A helical minibinder against a YbhB/YbcL family protein

The starting design is a 68-residue minibinder that lays two helices against a Raf kinase inhibitor-like protein of the YbhB/YbcL family, from Alphaproteobacteria.

Target sequence: MTTPRFVAALAATLSLCSPAAQAADFTVTSKAFASGTVQPPQFADIMGCTGENLSPDIQWSNAPEGTRSFVVTIYDKDAPTGSGWWHWVVVDLPAGATSLAAGAGSGKAALPAGARMTPTDMGTPGFLGACPPQGPEHDYTITVKALGIDKLPVPDNATPAMVGFVSTMNALATATLSAKGRR

Starting binder sequence: QKREFTEQEKTDMRRFKKEIKEMEQKEKEYKASGGTDKDNPELAKLFELYKKTKKDFEENAGDEFKNE

Here is the predicted structure of the unmutated complex.
């Protein structure tokens, strides 16, 4: 009649088996990319394309502990240039940022405070929409890098490749989301 | 602490390696024509940035891209 001491130990061990210790992955979503295809608003409005040149909405979650800034890019690996085409480059997104509003790269919504855009392969900052040659599909990839530094050490006119390298050297985690674009 | 680079990261690095080489050639030509840091301080800053970043590239990515 004097052995109730084992009941308390069993209750403690059950609470230690909770799966809450598993962290969710660093992920990116976009309503504009959700179908798996680049939508008409995200096509360029120049160079023979008749879209709206509207930068996509982009959301990310579960950035790792120690994240101090983010870099967001959009890249077409299939552009017939020998090295792809960067359509959008955003750096110095603050640690508290979790999204870019639709049109943030198009002058139709604000960037998060402290963020800046560096040149694309058009040679100027700002979102350039998809404008692939007619025929084959191209893969367009949104990449979000969570960085361990608060400011990327690149000039305002840094090339996309410089941003790509320097951000990779400082990345704690990377999340990607792709959509296919064709005309 | 080497990790595997993604294919996207490798593409960025190949392109950046080419930019480093182009910037070294640009500096060589600029100095051969008599240019100095004082004559164009913004270009001098750009040359120094590429030299510093080249060291980081060789230390962190050079094994992947060490040959021509």
């Amino acid at each position: 009649m004097t052995t109730p001491r084992f009941v308390a130990a069993l209750a403690a061990t059950l609470s230690l088996c909770s799966p809450a210790a598993q962290a969710a992955d660093f992920t990116v979503t976009s309503k504009a990319f959700a179908s798996g295809t680049v939508q008409p608003p995200q096509f360029a409005d120049i160079m023979g394309c008749t879209g709206e040149n509207l930068s996509p909405d982009i959301q990310w979650s579960n950035a790792p502990e120690g994240t101090r800034s983010f870099v967001v890019t959009i890249y077409d690996k299939d552009a017939p240039t020998g090295s792809g085409w960067w359509h959008w480059v955003v750096v110095d997104l603050p640690a508290g940022a979790t999204s870019l509003a639709a049109g943030a790269g198009s002058g139709k919504a604000a960037l998060p405070a402290g963020a800046r855009m560096t040149p694309t392969d058009m040679g100027t900052p700002g979102f350039l929409g998809a404008c692939p040659p007619q025929g084959p599909e191209h893969d367009y990839t949104i990449t979000v890098k969570a960085l361990g530094i608060d400011k990327l050490p690149v000039p305002d006119n840094a090339t996309p490749a410089m941003v790509g390298f320097v951000s990779t050297m400082n990345a704690l985690a990377t999340a990607t989301l792709s959509a296919k674009g064709r005309r | 602490q080497k990790r595997e680079f993604t294919e996207q990261e490798k593409t960025d690095m190949r392109r950046f390696k080419k930019e480093i080489k182009e910037m070294e050639q640009k500096e060589k030509e600029y100095k051969a024509s008599g240019g100095t840091d004082k004559d164009n301080p913004e270009l001098a800053k750009l040359f120094e940035l590429y030299k510093k970043t080249k060291k980081d590239f060789e230390e962190n990515a050079g094994d992947e891209f060490k040959n021509e």

The binder's second helix covers a nonpolar patch formed by the target's Pro155, Met162, Phe165 and Met169. Its first helix shares that patch and extends to target Tyr75 and Trp86, while binder Arg15 forms a salt bridge with target Asp121 and binder Glu19 hydrogen-bonds to target Thr159. Every structure and effect on binding here is a computed estimate, presumably sensible but never measured. Each variant is compared with the parent, the best design up to that point.

The first swap is Leu49Ile, in the binder's second helix, where leucine rests on target Pro155 and Met162. Predicted binding is improved, and this variant becomes the parent. Isoleucine touches the same pair, while binder Thr11 now meets target Ser83 and binder Arg15 hydrogen-bonds to it. Moving the side-chain branch may seat the helices more favorably.

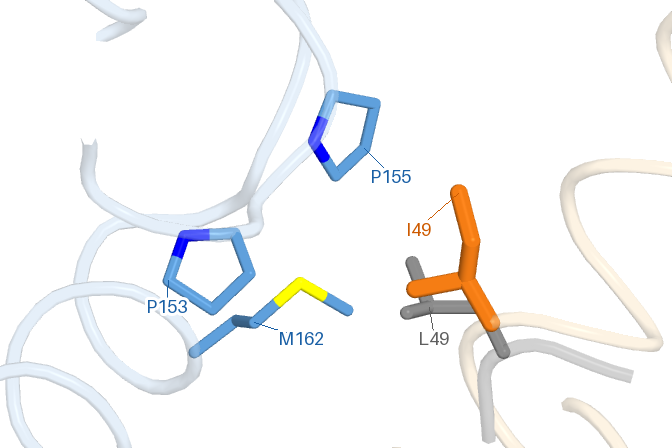
Leu49Ile beside target Pro153, Pro155 and Met162, with the old side chain gray, the new one orange and target residues blue. Each close-up shows one of several predicted models, with close polar atoms joined by dashes; only those that persist from model to model count as bonds in the text.

Phe57Asn replaces a second-helix ring that lies against target Phe165 with a small amide. The variant is predicted to bind far more weakly and is dropped. Asparagine reaches target Phe165 and Met169, but binder Asn60 loses Met169 and binder Arg15 loses its hydrogen bond to target Ser83. A polar amide is probably a poor partner for this greasy surface.

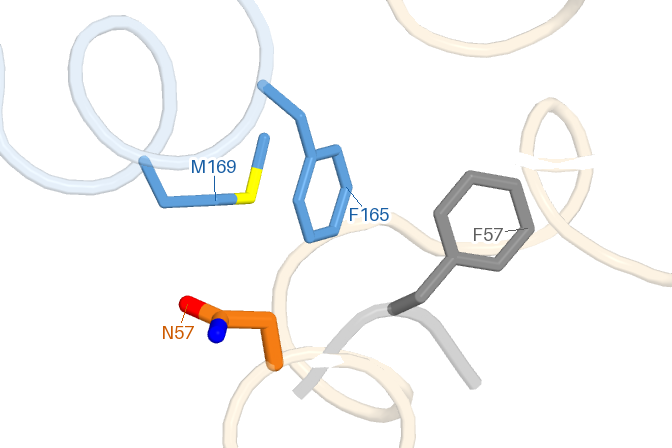
Phe57Asn with target Phe165 and Met169.

In the first helix, Gln8His alters a residue that leans on target Tyr75. Predicted binding is essentially unchanged, so the parent keeps glutamine. Histidine meets the same tyrosine, which suggests that either polar side chain can supply this contact.

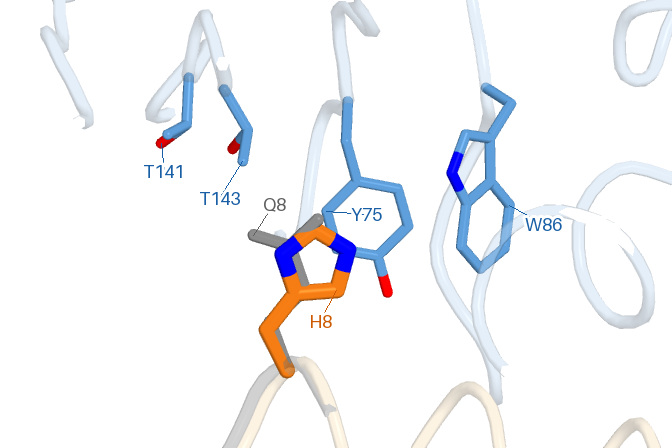
Gln8His near target Tyr75, Trp86, Thr141 and Thr143.

Asn60Tyr places a ring in the second helix where asparagine touches target Met169. It outperforms the parent in silico and is carried forward. Tyrosine spans target Phe165 and Met169, and binder Asp56 also gains Met169. Covering more of the nonpolar patch seems to outweigh the loss of binder Phe5's contact with Met169 and of the hydrogen bond from binder Arg15 to target Ser83.

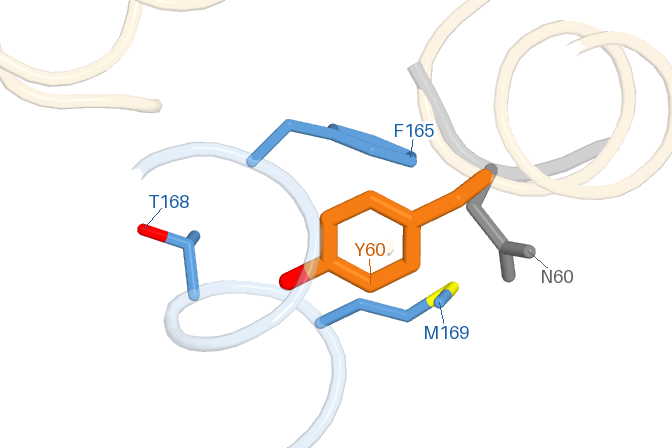
Asn60Tyr against target Phe165, Thr168 and Met169.

Tyr60Leu exchanges that ring, lying over target Phe165 and Met169, for a branched aliphatic chain. Predicted binding is sharply reduced, and tyrosine stays. The variant cannot be placed reliably on the target, so there are no contacts to interpret, but hydrophobicity alone appears insufficient here.

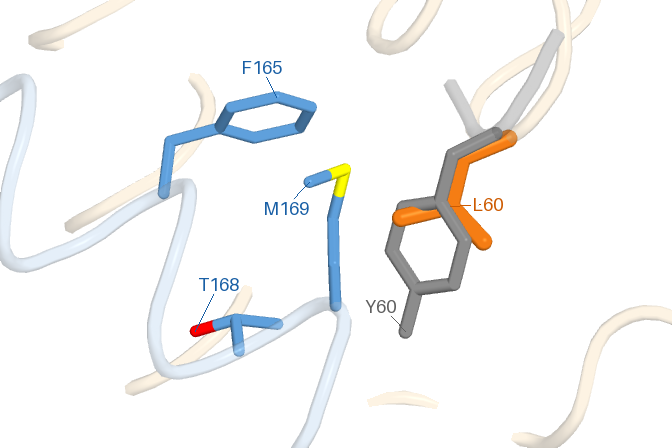
Tyr60Leu with target Phe165, Thr168 and Met169.

One helical turn away, Asp56Met removes a charge from a residue touching target Met169. The swap is predicted to be very harmful and is not kept. Methionine makes the same contact as aspartate, leaving the penalty unexplained.

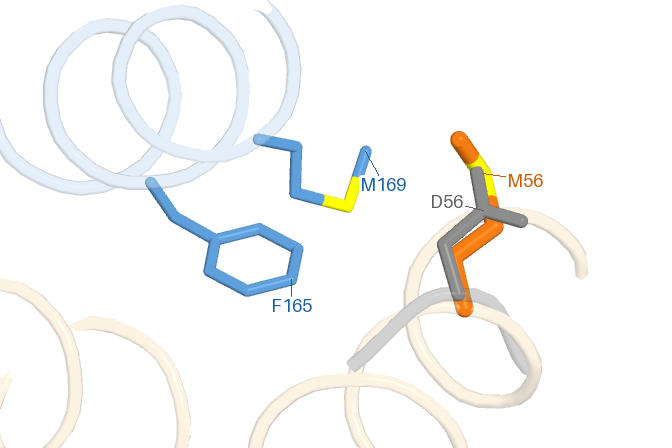
Asp56Met beside target Phe165 and Met169.

Phe16Arg puts a long cation in the first helix, in place of a ring that covers target Ala161, Met162 and Phe165. The variant underperforms badly in silico, and the parent stands. No dependable bound arrangement emerges. A likely cause is the cost of burying a charge among nonpolar side chains.

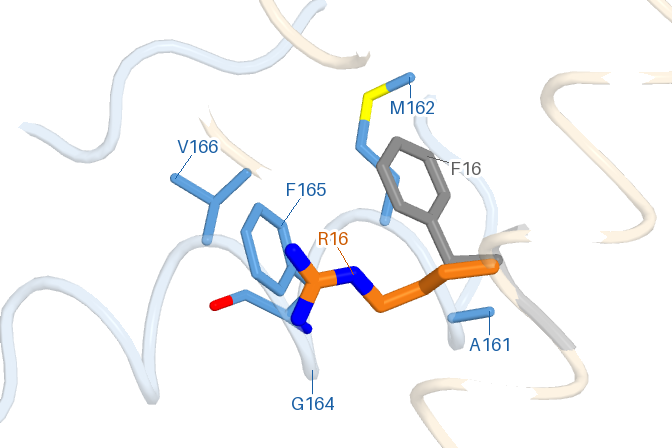
Phe16Arg laid onto the parent's pose, with target Ala161, Met162, Gly164, Phe165 and Val166.

Phe16Val instead shrinks the side chain facing target Ala161, Met162 and Phe165. This swap is predicted to be harmless, though with no clear gain it is not adopted. Valine keeps Ala161 and Phe165 but gives up Met162, and binder Arg15 picks up target Trp86. In this parent, the full ring seems dispensable.

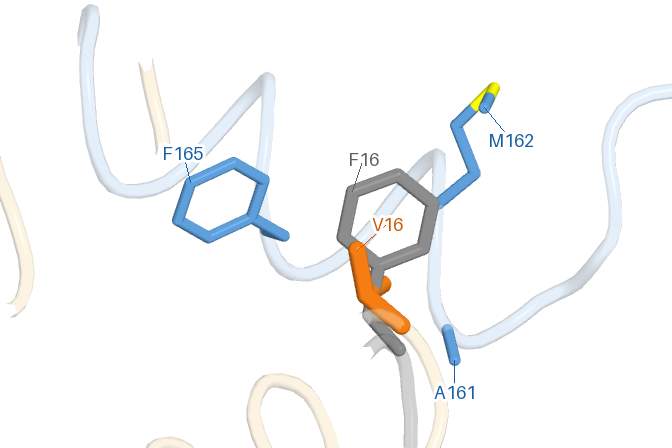
Phe16Val facing target Ala161, Met162 and Phe165.

Phe57Ala trims the second-helix ring on target Phe165 to a methyl group. Predicted binding is reduced, so phenylalanine remains. Alanine still touches Phe165, and binder Leu46 and Phe65 join the interface, but binder Phe16, Ile49 and Thr53 lose target Ala161, Met162 and Phe165, respectively. Together with the asparagine result, this suggests that the large ring helps set the surrounding packing.

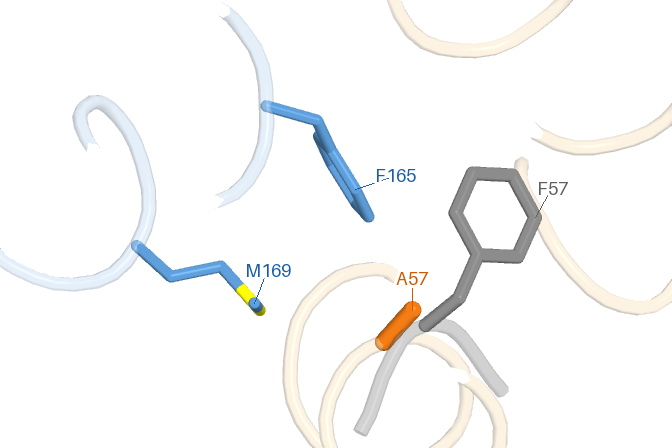
Phe57Ala with target Phe165 and Met169.

Asp56Glu lengthens the acid next to target Met169 by one methylene. The variant is predicted to bind more weakly and is set aside. Glutamate also touches Met169, so the contacts offer no reason, although negative charge alone apparently cannot account for the preference for aspartate.

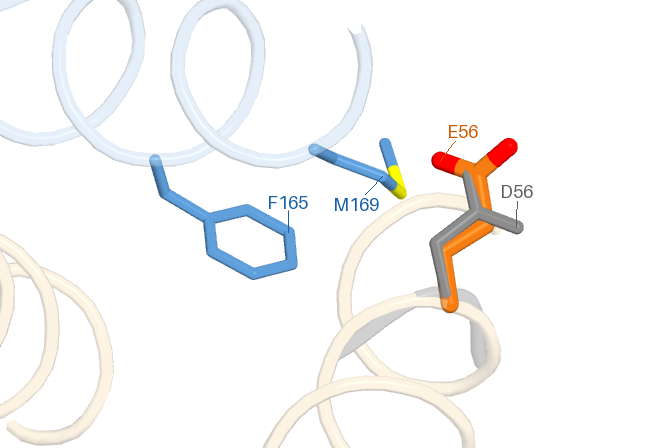
Asp56Glu next to target Phe165 and Met169.

In the first helix, Arg15Phe replaces the arginine that pairs with target Asp121 and rests on target Ala161. Predicted binding is greatly reduced, and arginine is retained. The ring lies against target Tyr75 and Ser83 but cannot form an ion pair. A new salt bridge from binder Asp12 to target Lys145 seems not to repay that loss.

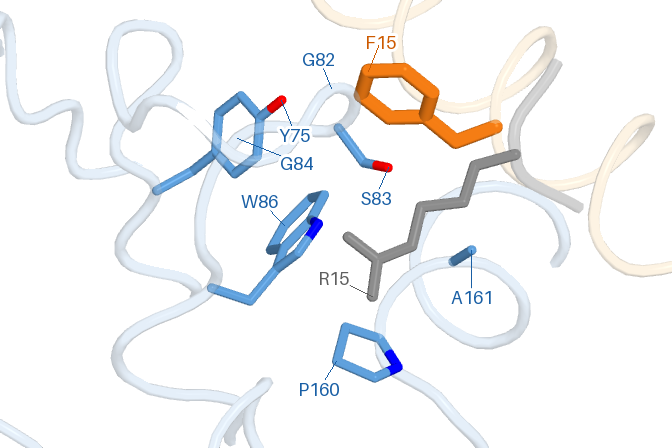
Arg15Phe among target residues including Tyr75, Ser83, Trp86 and Ala161.

Asp12Trp introduces a bulky indole where a first-helix aspartate meets target Trp86. It underperforms in silico and goes no further. Tryptophan touches target Trp86, Gly164, Phe165 and Thr168, so broader contact does not ensure a better prediction. The indole may crowd a space better suited to a short side chain.

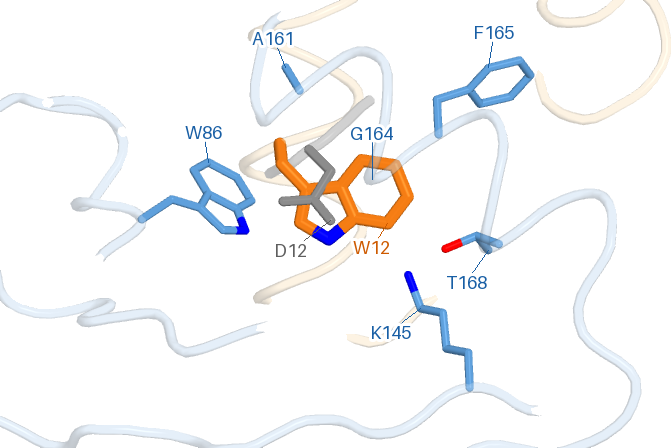
Asp12Trp with target Trp86, Lys145, Ala161, Gly164, Phe165 and Thr168.

Thr53Tyr enlarges a second-helix residue that sits on target Phe165. The variant is predicted to bind more tightly and becomes the parent. Tyrosine trades Phe165 for target Met162, Val166 and Met169, and hydrogen-bonds to the backbone of target Pro153, while binder Arg15 gains target Trp86. The benefit plausibly comes from pairing nonpolar coverage with a directional polar anchor.

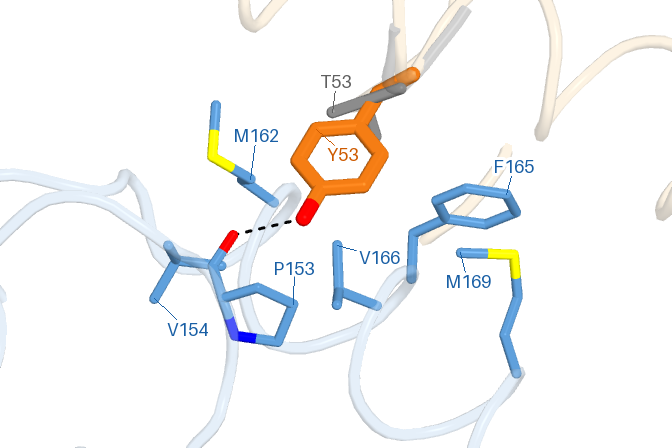
Thr53Tyr among target Pro153, Val154, Met162, Phe165, Val166 and Met169.

Nearby, Tyr50Trp widens the ring that contacts target Met162. This swap is predicted to be strongly harmful, and the parent is kept. Tryptophan still meets Met162, but binder Ile49 loses that methionine and binder Tyr53 loses target Met169. The larger ring probably displaces its neighbors.

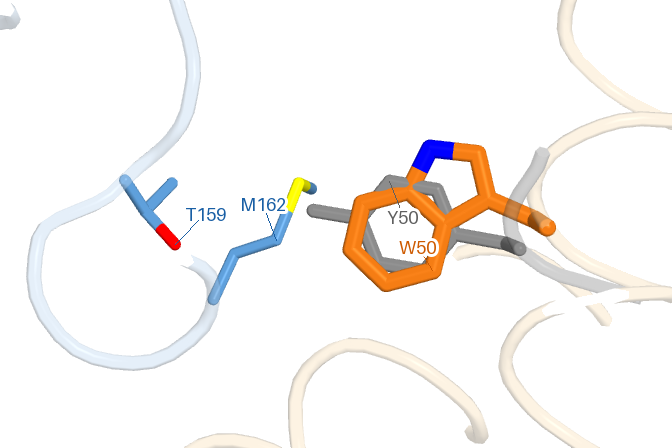
Tyr50Trp beside target Thr159 and Met162.

Tyr53Phe removes the hydroxyl from the residue that bonds to the target's Pro153 backbone and covers its Met162, Val166 and Met169. The variant is predicted to bind much more weakly, so tyrosine stays. Phenylalanine retains Met162 and Val166 but has neither the hydrogen bond nor the Met169 contact. Because only the hydroxyl differs, this supports its role as an anchor that positions the ring.

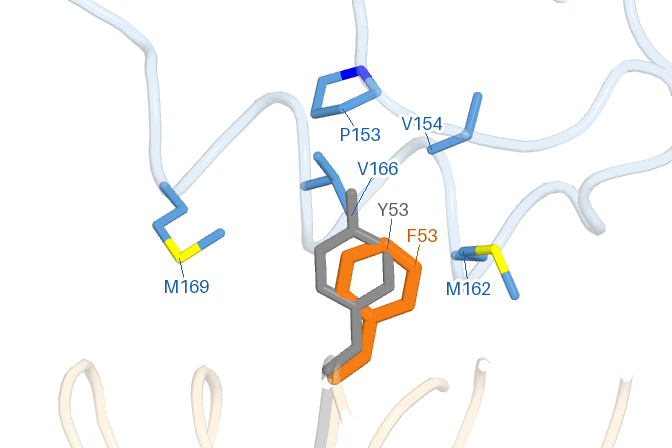
Tyr53Phe with target Pro153, Val154, Met162, Val166 and Met169.

Phe16Ile sets a branched chain where the first-helix ring meets target Ala161, Met162 and Phe165. It underperforms by a wide margin in silico and is discarded. Isoleucine keeps those partners, yet binder Arg15, Ile49 and Tyr53 lose target Trp86, Met162 and Met169, respectively. Valine is tolerated in the earlier parent with Thr53, so the difference could reflect either isoleucine's shape or a less forgiving fit once Tyr53 is present.

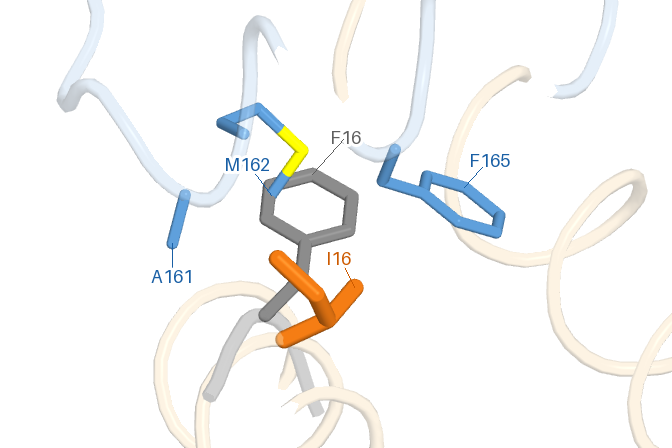
Phe16Ile facing target Ala161, Met162 and Phe165.

Arg15Tyr substitutes a phenol for the arginine, which in this parent lies on target Ser83 and Trp86 and pairs with target Asp121. Predicted binding is reduced, and the swap is not adopted. Tyrosine preserves the Ser83 and Trp86 contacts, while binder Asp12 leaves Trp86 for a salt bridge with target Lys145. As with phenylalanine, losing the ion pair with Asp121 is the likely cost.

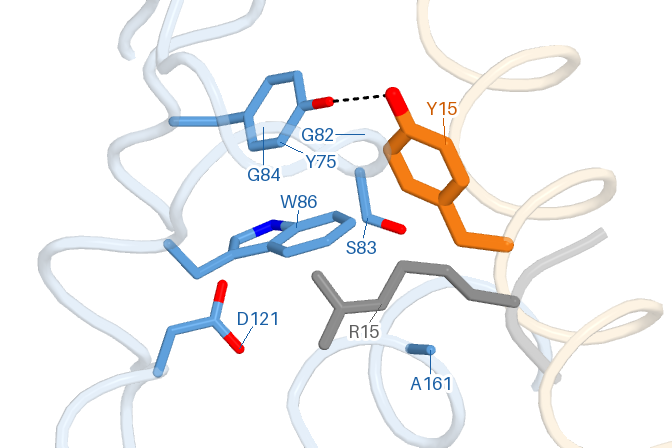
Arg15Tyr among target residues including Tyr75, Ser83, Trp86 and Asp121.

Asp56Tyr brings an aromatic ring to the second-helix site touching target Met169. The swap is predicted to be harmful, and aspartate remains. Tyrosine keeps the Met169 contact, while binder Tyr60 loses one with target Thr168. Methionine, glutamate and tyrosine are all longer than aspartate, so limited room is a possible common cause.

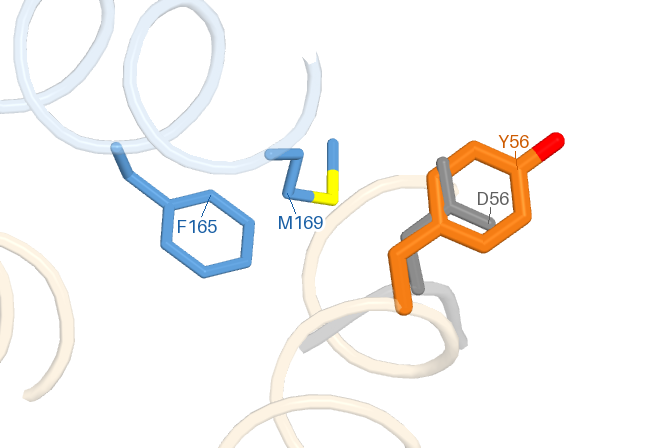
Asp56Tyr beside target Phe165 and Met169.

The best design overall carries Leu49Ile, Thr53Tyr and Asn60Tyr, all in the second helix. It far outperforms the starting design in silico, and its interface is predicted with confidence.

Final binder sequence: QKREFTEQEKTDMRRFKKEIKEMEQKEKEYKASGGTDKDNPELAKLFEIYKKYKKDFEEYAGDEFKNE

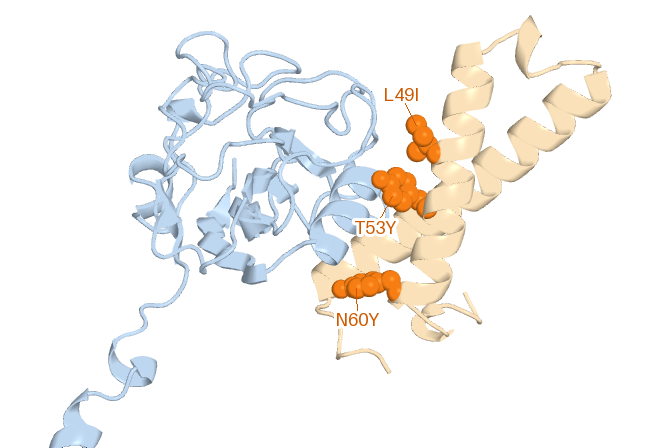
The whole final complex, with the target pale blue, the binder pale orange and the side chains of Leu49Ile, Thr53Tyr and Asn60Tyr as orange spheres.

The predictions favor a binder that covers the target's Met162, Phe165, Val166 and Met169 with closely fitted, largely aromatic side chains. On the binder's second helix, that means tyrosine at 53, with its hydroxyl reaching the target's Pro153 backbone, phenylalanine at 57 and tyrosine at 60, supported by isoleucine at 49 and tyrosine at 50. On the first helix, they favor arginine at 15 to pair with target Asp121 and phenylalanine at 16, where valine also serves in the one parent in which it is tried. Binder position 8 accepts glutamine or histidine.

The predictions disfavor arginine or isoleucine at binder position 16, a small or polar residue at 57, leucine at 60, and loss of either the Arg15 charge or the Tyr53 hydroxyl. They also disfavor added bulk at binder Asp12, Tyr50 and Asp56, even when the larger residue keeps or extends its own contacts. Against this target, a swap is best judged by the predicted fit of its neighbors as well as by what the new side chain touches.